Q: The target is bacterial sirohydrochlorin ferrochelatase: MNGEAPRIILLAHGSSDERWCRTFEALATPTLESVPGSRIAYMELAEPSLDTVISEGASEGVRQYTVVPMFLAAGRHLRKDVPAMIEGLQSQHEVSITLAPPIGENPELGKAIRDVVIHELDSHKQPA

The starting minibinder is: SITLKEALIRLFAMDEEEAQEFLDALENGEEYDFEGESLKEFFSDPDVRKILRRLLKNDGGRVTVESVREAARDAPKSIYAQQFLFFLLLAAEQ

In silico complex, binder last:
Amino acid sequence: MNGEAPRIILLAHGSSDERWCRTFEALATPTLESVPGSRIAYMELAEPSLDTVISEGASEGVRQYTVVPMFLAAGRHLRKDVPAMIEGLQSQHEVSITLAPPIGENPELGKAIRDVVIHELDSHKQPA
Amino acid sequence: SITLKEALIRLFAMDEEEAQEFLDALENGEEYDFEGESLKEFFSDPDVRKILRRLLKNDGGRVTVESVREAARDAPKSIYAQQFLFFLLLAAEQ
């Protein structure tokens, strides 16, 4: 069915430090709770990998995906490695994967982040 | 805590080479020619560059709540700087 919404995958870098991963998982939670089937995946150093998430979705019959990179801008991994990985995964699992722009390029996200940062900086300026 | 290089990798999906070359150029006062347009735009912002230089100078480039707040002591207002600070603070609080 060509009109079905794609499965959303939130992509983060990953880290061997679980606290770092929990930070991005906390940011992902509203999406994971409200967008059916959505998953978080990591480029490196944490589970699940993008390959794991795609493999599992394909076995469930999901054929369309959109990867949303949780990054401020597009470094070399996102410009070179992720597109190459996606091309391979599409062929290997016979699925269609779209790579969205990094979330940092969305003006609405930037506005929300600015409001939080201004509040935190004003709190820091309180007399010591 | 994590290093500034590790933060660049996690927040921008830089590889090790890109992050290290950028930080080396920054430390030496040299321009770095990013291949990606969005990175060029982000890191050309004067407030972002100020934060980076302060972080690199203080605490050996470690990203902690204290070092991030110190780097941002003059309350930078650019949207890129505020995005950068948000993620740096969020990660540092872990």

A: The structures and binding effects that follow, however plausible, are computed rather than measured.

Q: What happens when the binder's Glu17 goes to Asp and Arg69 to Leu?

A: Predicted binding is about the same, so the starting sequence remains the working design. The shorter Asp17 loses a salt bridge to target Arg76, and Leu69 gives up a salt bridge to target Glu120 and a hydrogen bond to His124. These links appear dispensable.

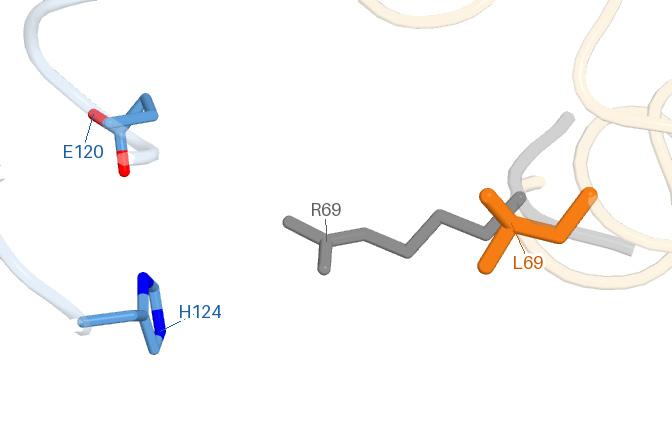
Arg69 to Leu near target Glu120 and His124, with the old side chain gray, the new one orange and target residues blue. Throughout, dashed lines are the polar contacts of just the one model drawn; the text follows the consensus of the predictions, so the two can differ.

Q: And Leu11 to Tyr with Pro76 to Ile?

A: This design is predicted to bind more weakly and is dropped. Tyr11 keeps leucine's contacts and adds a hydrogen bond to target Trp20, while Ile76 reaches target Leu121. However, binder Ala13, Ser38 and Phe42 each lose a contact, which may outweigh those gains.

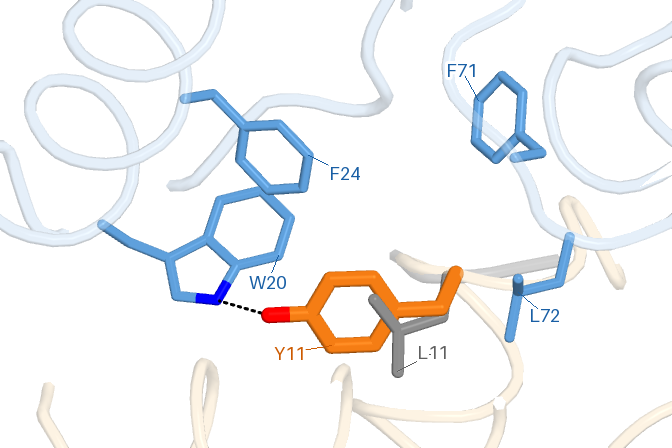
Leu11 to Tyr beside target Trp20 and Leu72.

Q: What about Glu18 to Gln and Ala75 to Tyr?

A: Weaker binding is predicted, so neither stays. Gln18 still hydrogen-bonds to the backbone of target Arg76 but, being neutral, loses the salt bridge to target Arg79. Tyr75 finds no lasting partner. The missing charge is a plausible cause.

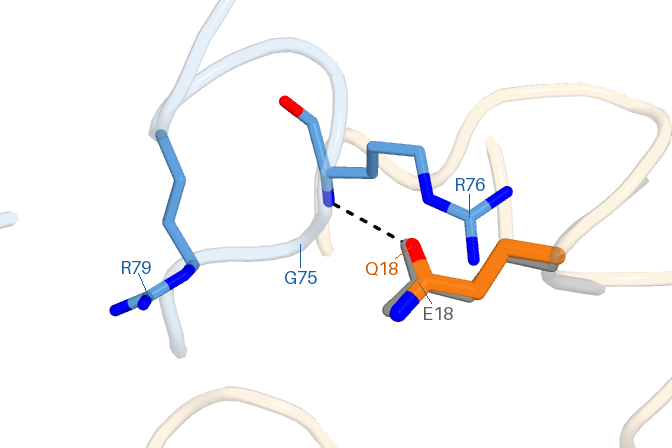
Glu18 to Gln near target Arg76 and Arg79.

Q: How do Ile79 to Ser and Ala91 to Met fare?

A: The design is predicted to bind more tightly and becomes the working design. Ser79 largely gives up isoleucine's packing against target Gly110 and Arg114, while Met91 offers target Trp20 a longer nonpolar side chain than alanine did. That may help, but other contacts disappear too, so the gain isn't clearly explained.

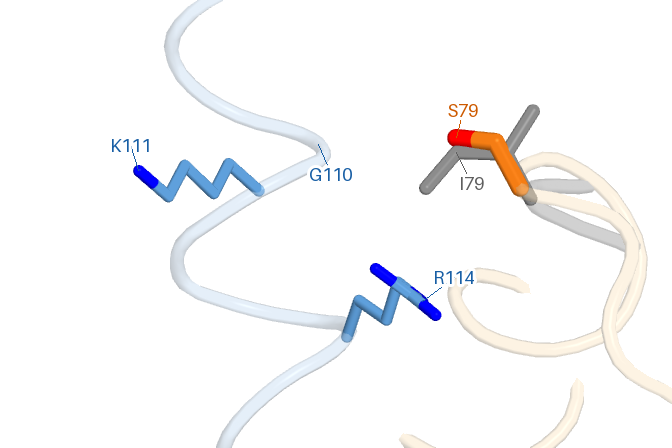
Ile79 to Ser near target Gly110 and Arg114.

Q: What comes of Leu11 to Phe with Phe87 to Leu?

A: Predicted binding weakens, and both are discarded. Phe11 gains contact with target Trp20, and Leu87 still meets target Leu72, but binder Gln82 parts from target Val117. These small shifts don't reveal which mutation is responsible.

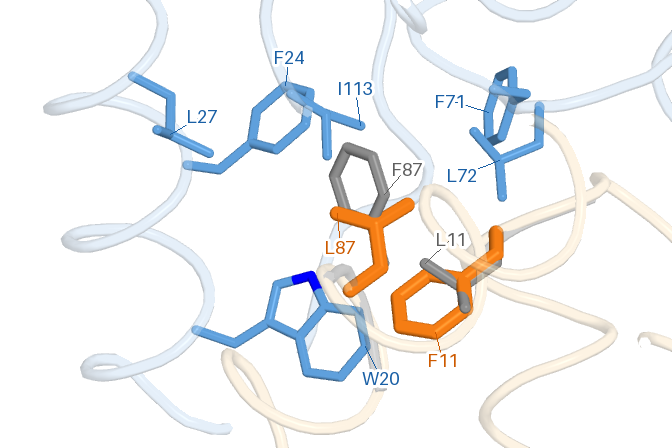
Leu11 to Phe and Phe87 to Leu among target Trp20, Phe24 and Leu72.

Q: Suppose Phe42 goes to Asp and Lys77 to Ser?

A: That design is predicted to bind far more weakly and is set aside. Phe42, in the third helix, rests against target Leu72, which Asp42 only grazes. Position 77 has no stable contact either way, so replacing a hydrophobic ring with a charge is the likelier problem.

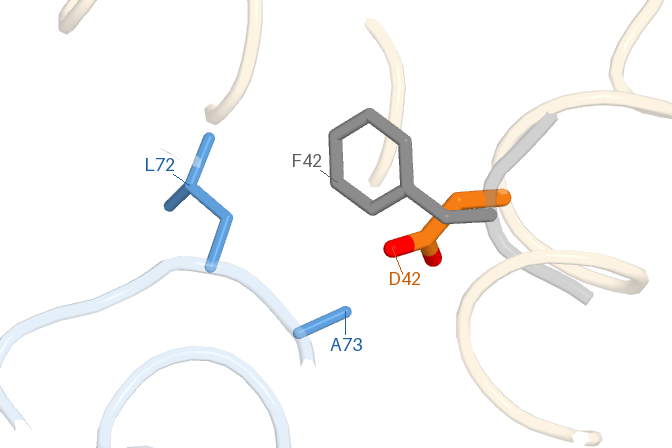
Phe42 to Asp beside target Leu72 and Ala73.

Q: And Leu85 to Gly with Phe87 to Val?

A: Predicted binding hardly moves, and the working design stands. Neither residue at 85 holds the target steadily, and Val87 mostly withdraws from target Leu72. A large ring at 87 seems unnecessary in this design.

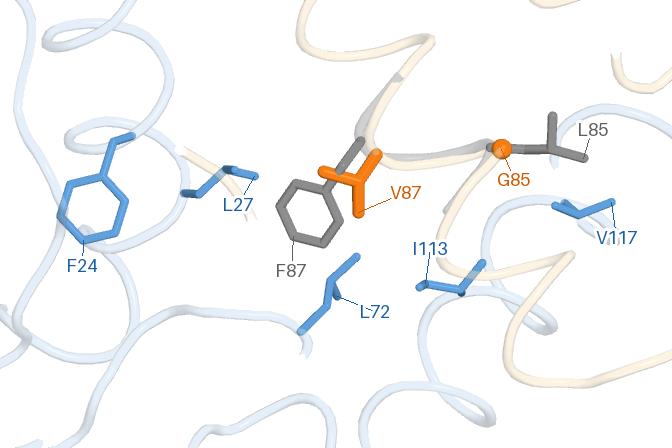
Phe87 to Val and Leu85 to Gly near target Leu72 and Val117.

Q: What do Phe84 to Asp and Met91 to Ile do?

A: They weaken predicted binding and aren't kept. Position 84 still just brushes target Leu72, and 91 still meets target Trp20, so those contacts don't explain it. Aspartate and branched isoleucine might suit the binder's sixth helix less well.

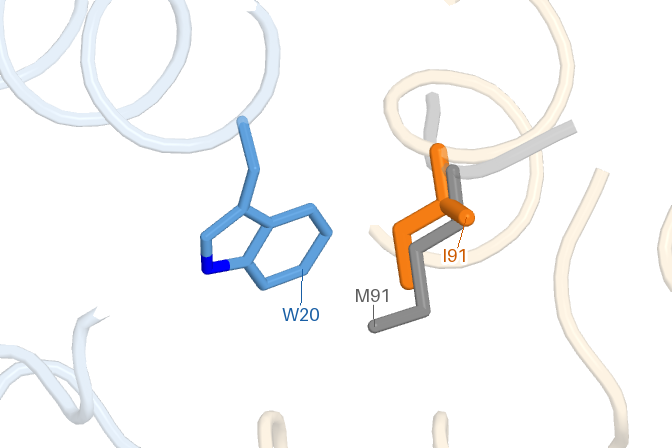
Met91 to Ile beside target Trp20.

Q: How about Ser38 to Asp and Gln94 to Ser?

A: The binder is predicted to bind more weakly, so both revert. Ser38 hydrogen-bonds to target Glu105, whereas Asp38 puts a negative charge beside it and probably repels it. Ser94 keeps a hydrogen bond to target Thr23 and trades packing against Arg19 for a backbone hydrogen bond.

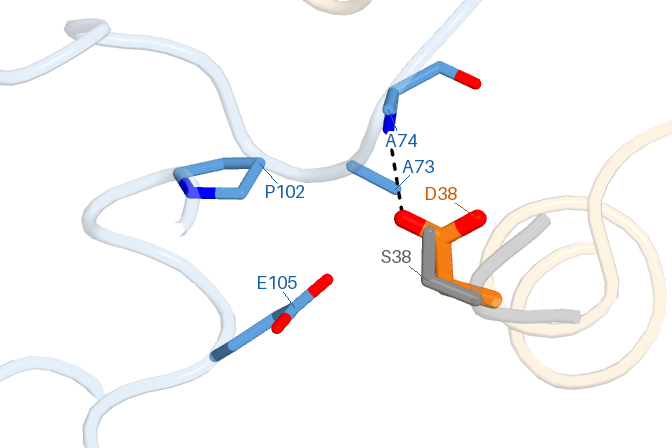
Ser38 to Asp near target Ala74 and Glu105.

Q: What follows from Glu18 to Leu with Gln82 to Arg?

A: Far weaker binding is predicted, and the pair is dropped. Glu18 had bonded to the target's Arg76 backbone and Arg79, while Gln82 lay against target Val117. The new design can't be placed reliably, so its contacts are unknown, though leucine cannot make glutamate's polar links.

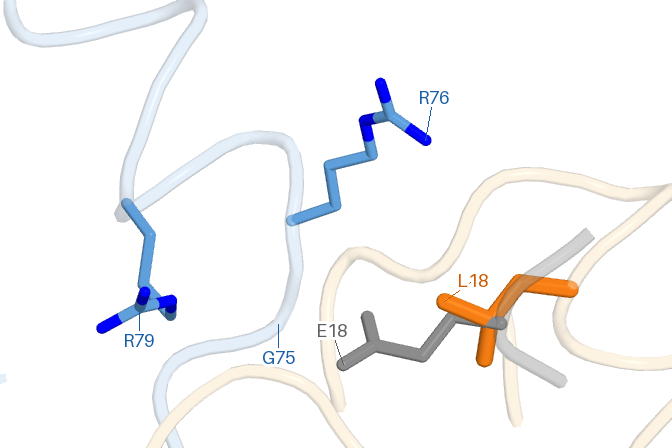
Glu18 to Leu with target Arg76 and Arg79.

Q: And Leu39 to Lys with Arg69 to Ala?

A: This too is predicted to bind far more weakly and is discarded, again without a trustworthy bound structure. Leu39 had covered the target loop from Ala73 to Gly75, while Arg69 has no steady partner in the working design. Suspicion therefore falls on the charge at 39.

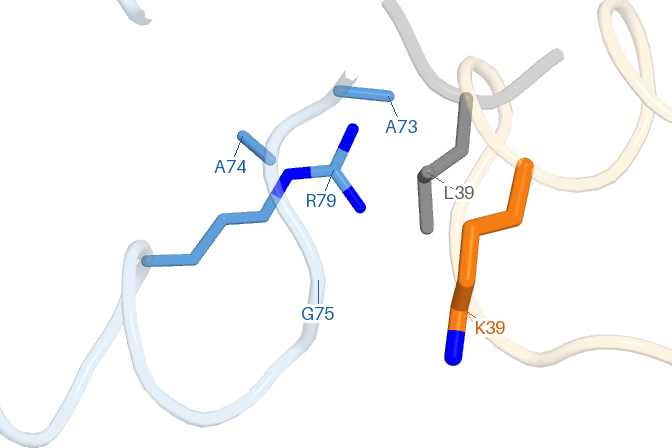
Leu39 to Lys with target Ala73, Ala74 and Gly75.

Q: What about Arg10 to Met and Leu11 to Phe?

A: Tighter binding is predicted, and both enter the working design. In the first helix, Arg10 touched only target His13, whereas Met10 also nestles against Gly14, Ser15, Trp20 and Phe24. Phe11 retains the backbone hydrogen bond to target Leu72, and binder Phe87 and Met91 gain packing. Flexible, nonpolar methionine plausibly suits this aromatic patch, though its effect isn't isolated.

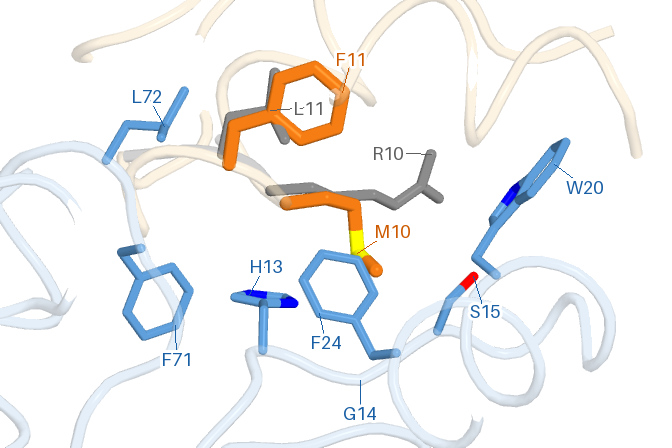
Arg10 to Met and Leu11 to Phe among target His13, Trp20, Phe24 and Leu72.

Q: Do Ile2 to Arg and Met91 to Phe change anything?

A: Predicted binding stays level, so neither is adopted. Arg2 exchanges packing against target Trp20 for a salt bridge to target Asp17, but sits near the target's positive Arg19. Phe91 keeps target Trp20 while losing Thr23 and Phe24. Gains and losses may cancel.

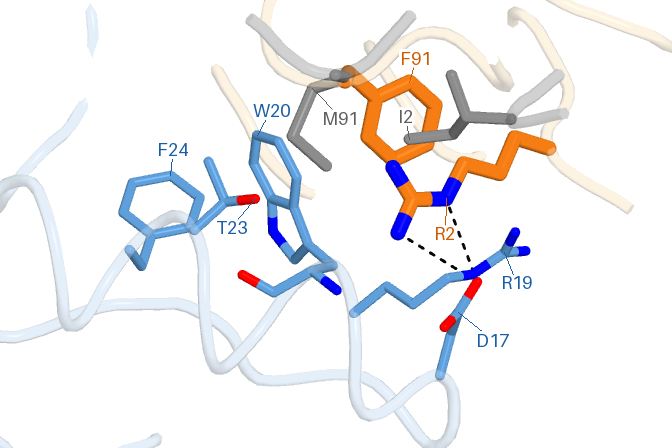
Met91 to Phe and Ile2 to Arg near target Asp17, Arg19 and Trp20.

Q: How does Gly36 to Glu with Ser38 to Asp turn out?

A: It is predicted to bind more weakly and isn't retained. Glu36 gains a salt bridge to target Arg79, but binder Glu18 loses its own. Asp38 drops serine's hydrogen bond to the target's Ala74 backbone and again faces Glu105, adding to the case for repulsion.

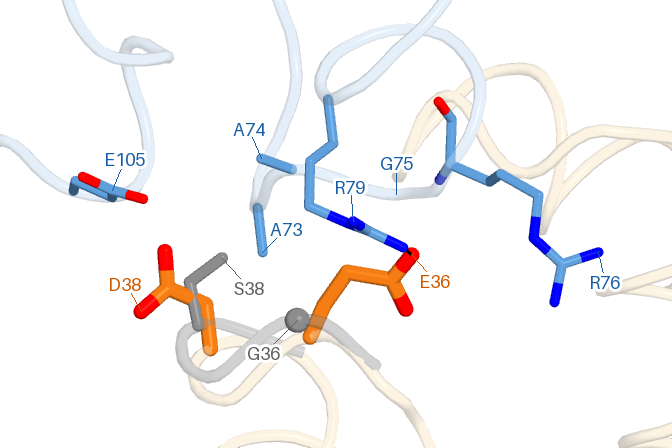
Ser38 to Asp and Gly36 to Glu near target Ala74, Arg79 and Glu105.

Q: And Phe84 to His with Leu90 to Phe?

A: Binding is expected to weaken, so the working design is unchanged. His84 picks up target Ile113, but Phe90 lies against target Glu120 instead of leucine's partners, Thr23 and Leu27. Binder Met10 also loses some packing, perhaps because the bulkier ring shifts the fit.

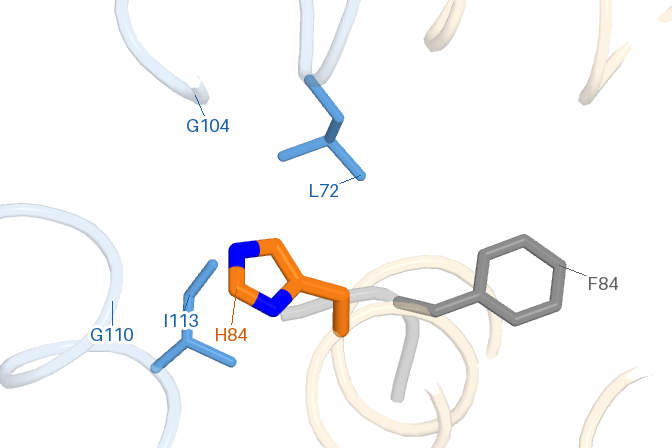
Phe84 to His near target Leu72 and Ile113.

Q: What is the effect of Ala75 to Gly and Leu85 to Arg?

A: There is little difference in predicted binding, and neither carries forward. Gly75 loses a glancing contact with target Leu121, and Arg85 gives up leucine's packing against target Val117. Both contacts seem to contribute little.

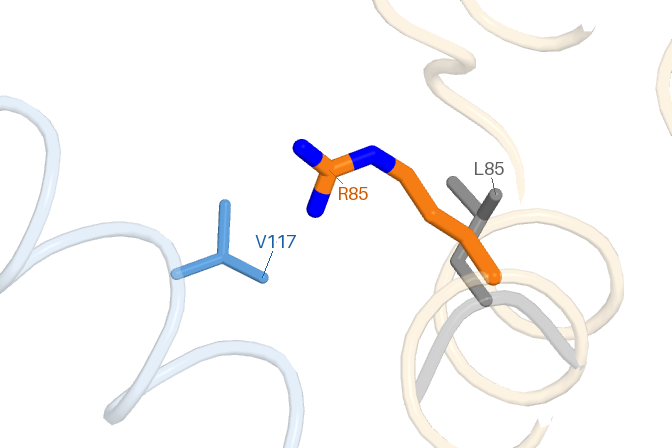
Leu85 to Arg near target Val117.

Q: What if Gln83 goes to Leu and Glu93 to Tyr?

A: The result is predicted to bind more weakly and is left behind. Leu83 adds target Leu109 to glutamine's contacts with Leu72, Gly110 and Ile113. Tyr93 replaces a like-charge encounter with target Glu120 with a hydrogen bond. Both look favorable, so the contacts don't account for the outcome.

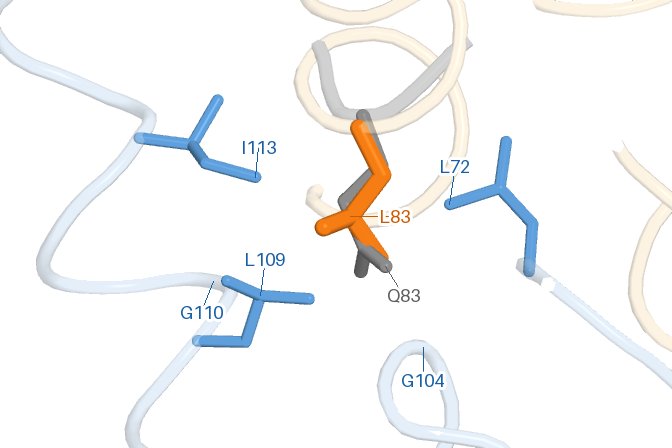
Gln83 to Leu among target Leu72, Leu109 and Ile113.

Q: How about Leu39 to Lys with Gln94 to Glu?

A: Predicted binding is far weaker, and both are rejected. Lys39 loses target Ala73 and brings a positive charge near target Arg79, whose salt bridge to binder Glu18 disappears. Glu94 abandons glutamine's contacts with target Arg19, Trp20 and Thr23. Either could hurt, but Lys39 has now accompanied two large losses.

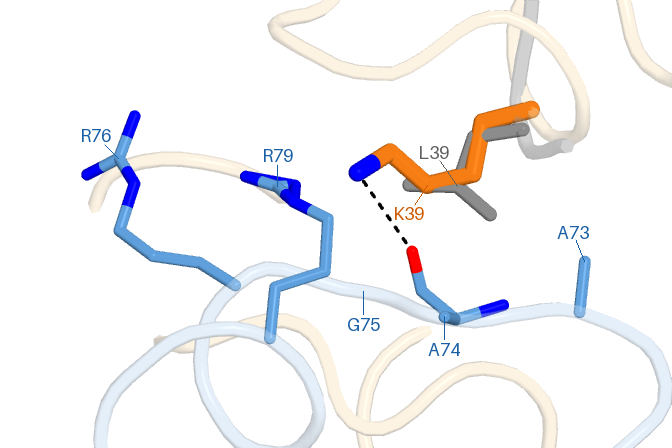
Leu39 to Lys near target Ala73, Gly75 and Arg79.

Q: And Val65 to Glu with Ala72 to Met?

A: This design is predicted to bind more tightly, and both mutations are kept. In the fifth helix, Ala72 only skimmed target Leu121, while the longer Met72 lies against target Glu120. Position 65 has no stable target contact before or after. The added packing may help, though an indirect effect of Glu65 is possible.

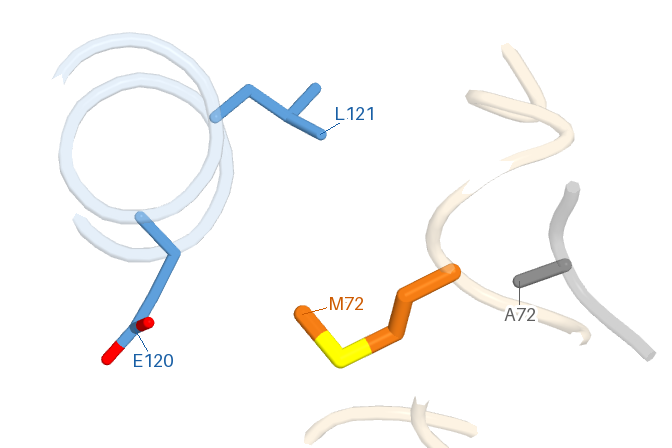
Ala72 to Met beside target Glu120 and Leu121.

Q: Which design is best overall?

A: That one, which is predicted to bind far more tightly than the start, with a confidently modelled interface. It carries Arg10 to Met, Leu11 to Phe, Val65 to Glu, Ala72 to Met, Ile79 to Ser and Ala91 to Met.

Its sequence is: SITLKEALIMFFAMDEEEAQEFLDALENGEEYDFEGESLKEFFSDPDVRKILRRLLKNDGGRVTEESVREAMRDAPKSSYAQQFLFFLLLMAEQ

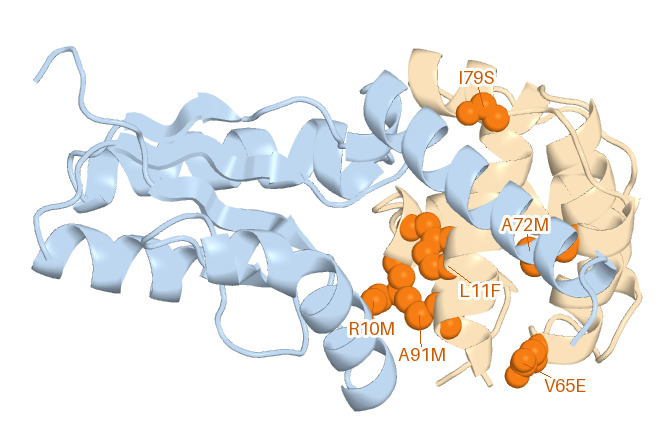
The final complex, with the target pale blue, the binder pale orange and side chains that differ from the start as orange spheres.

Q: What does this target want from a binder?

A: The predictions favor nonpolar cover for the target loop from Leu72 to Gly75, supplied by binder Phe12, Leu39 and Phe42, alongside backbone hydrogen bonds from binder residues 11 to 13. The neighboring target Arg76 and Arg79 suit acidic partners, with binder Glu18 apparently mattering more than Glu17. Near target Glu105, neutral Ser38 is preferred to aspartate.

They also favor flexible hydrophobic side chains, Met10 and Met91, against target Trp20 and Phe24, with binder Leu90 and Gln94 nearby and Met72 reaching target Glu120. Binder positions 85 and 87 appear to tolerate some change.

The predictions argue against lysine at binder position 39, aspartate at 38 or 42, and removing the charge at 18. Because the mutations come in pairs, each preference is an inference, and extra contacts alone don't ensure tighter predicted binding.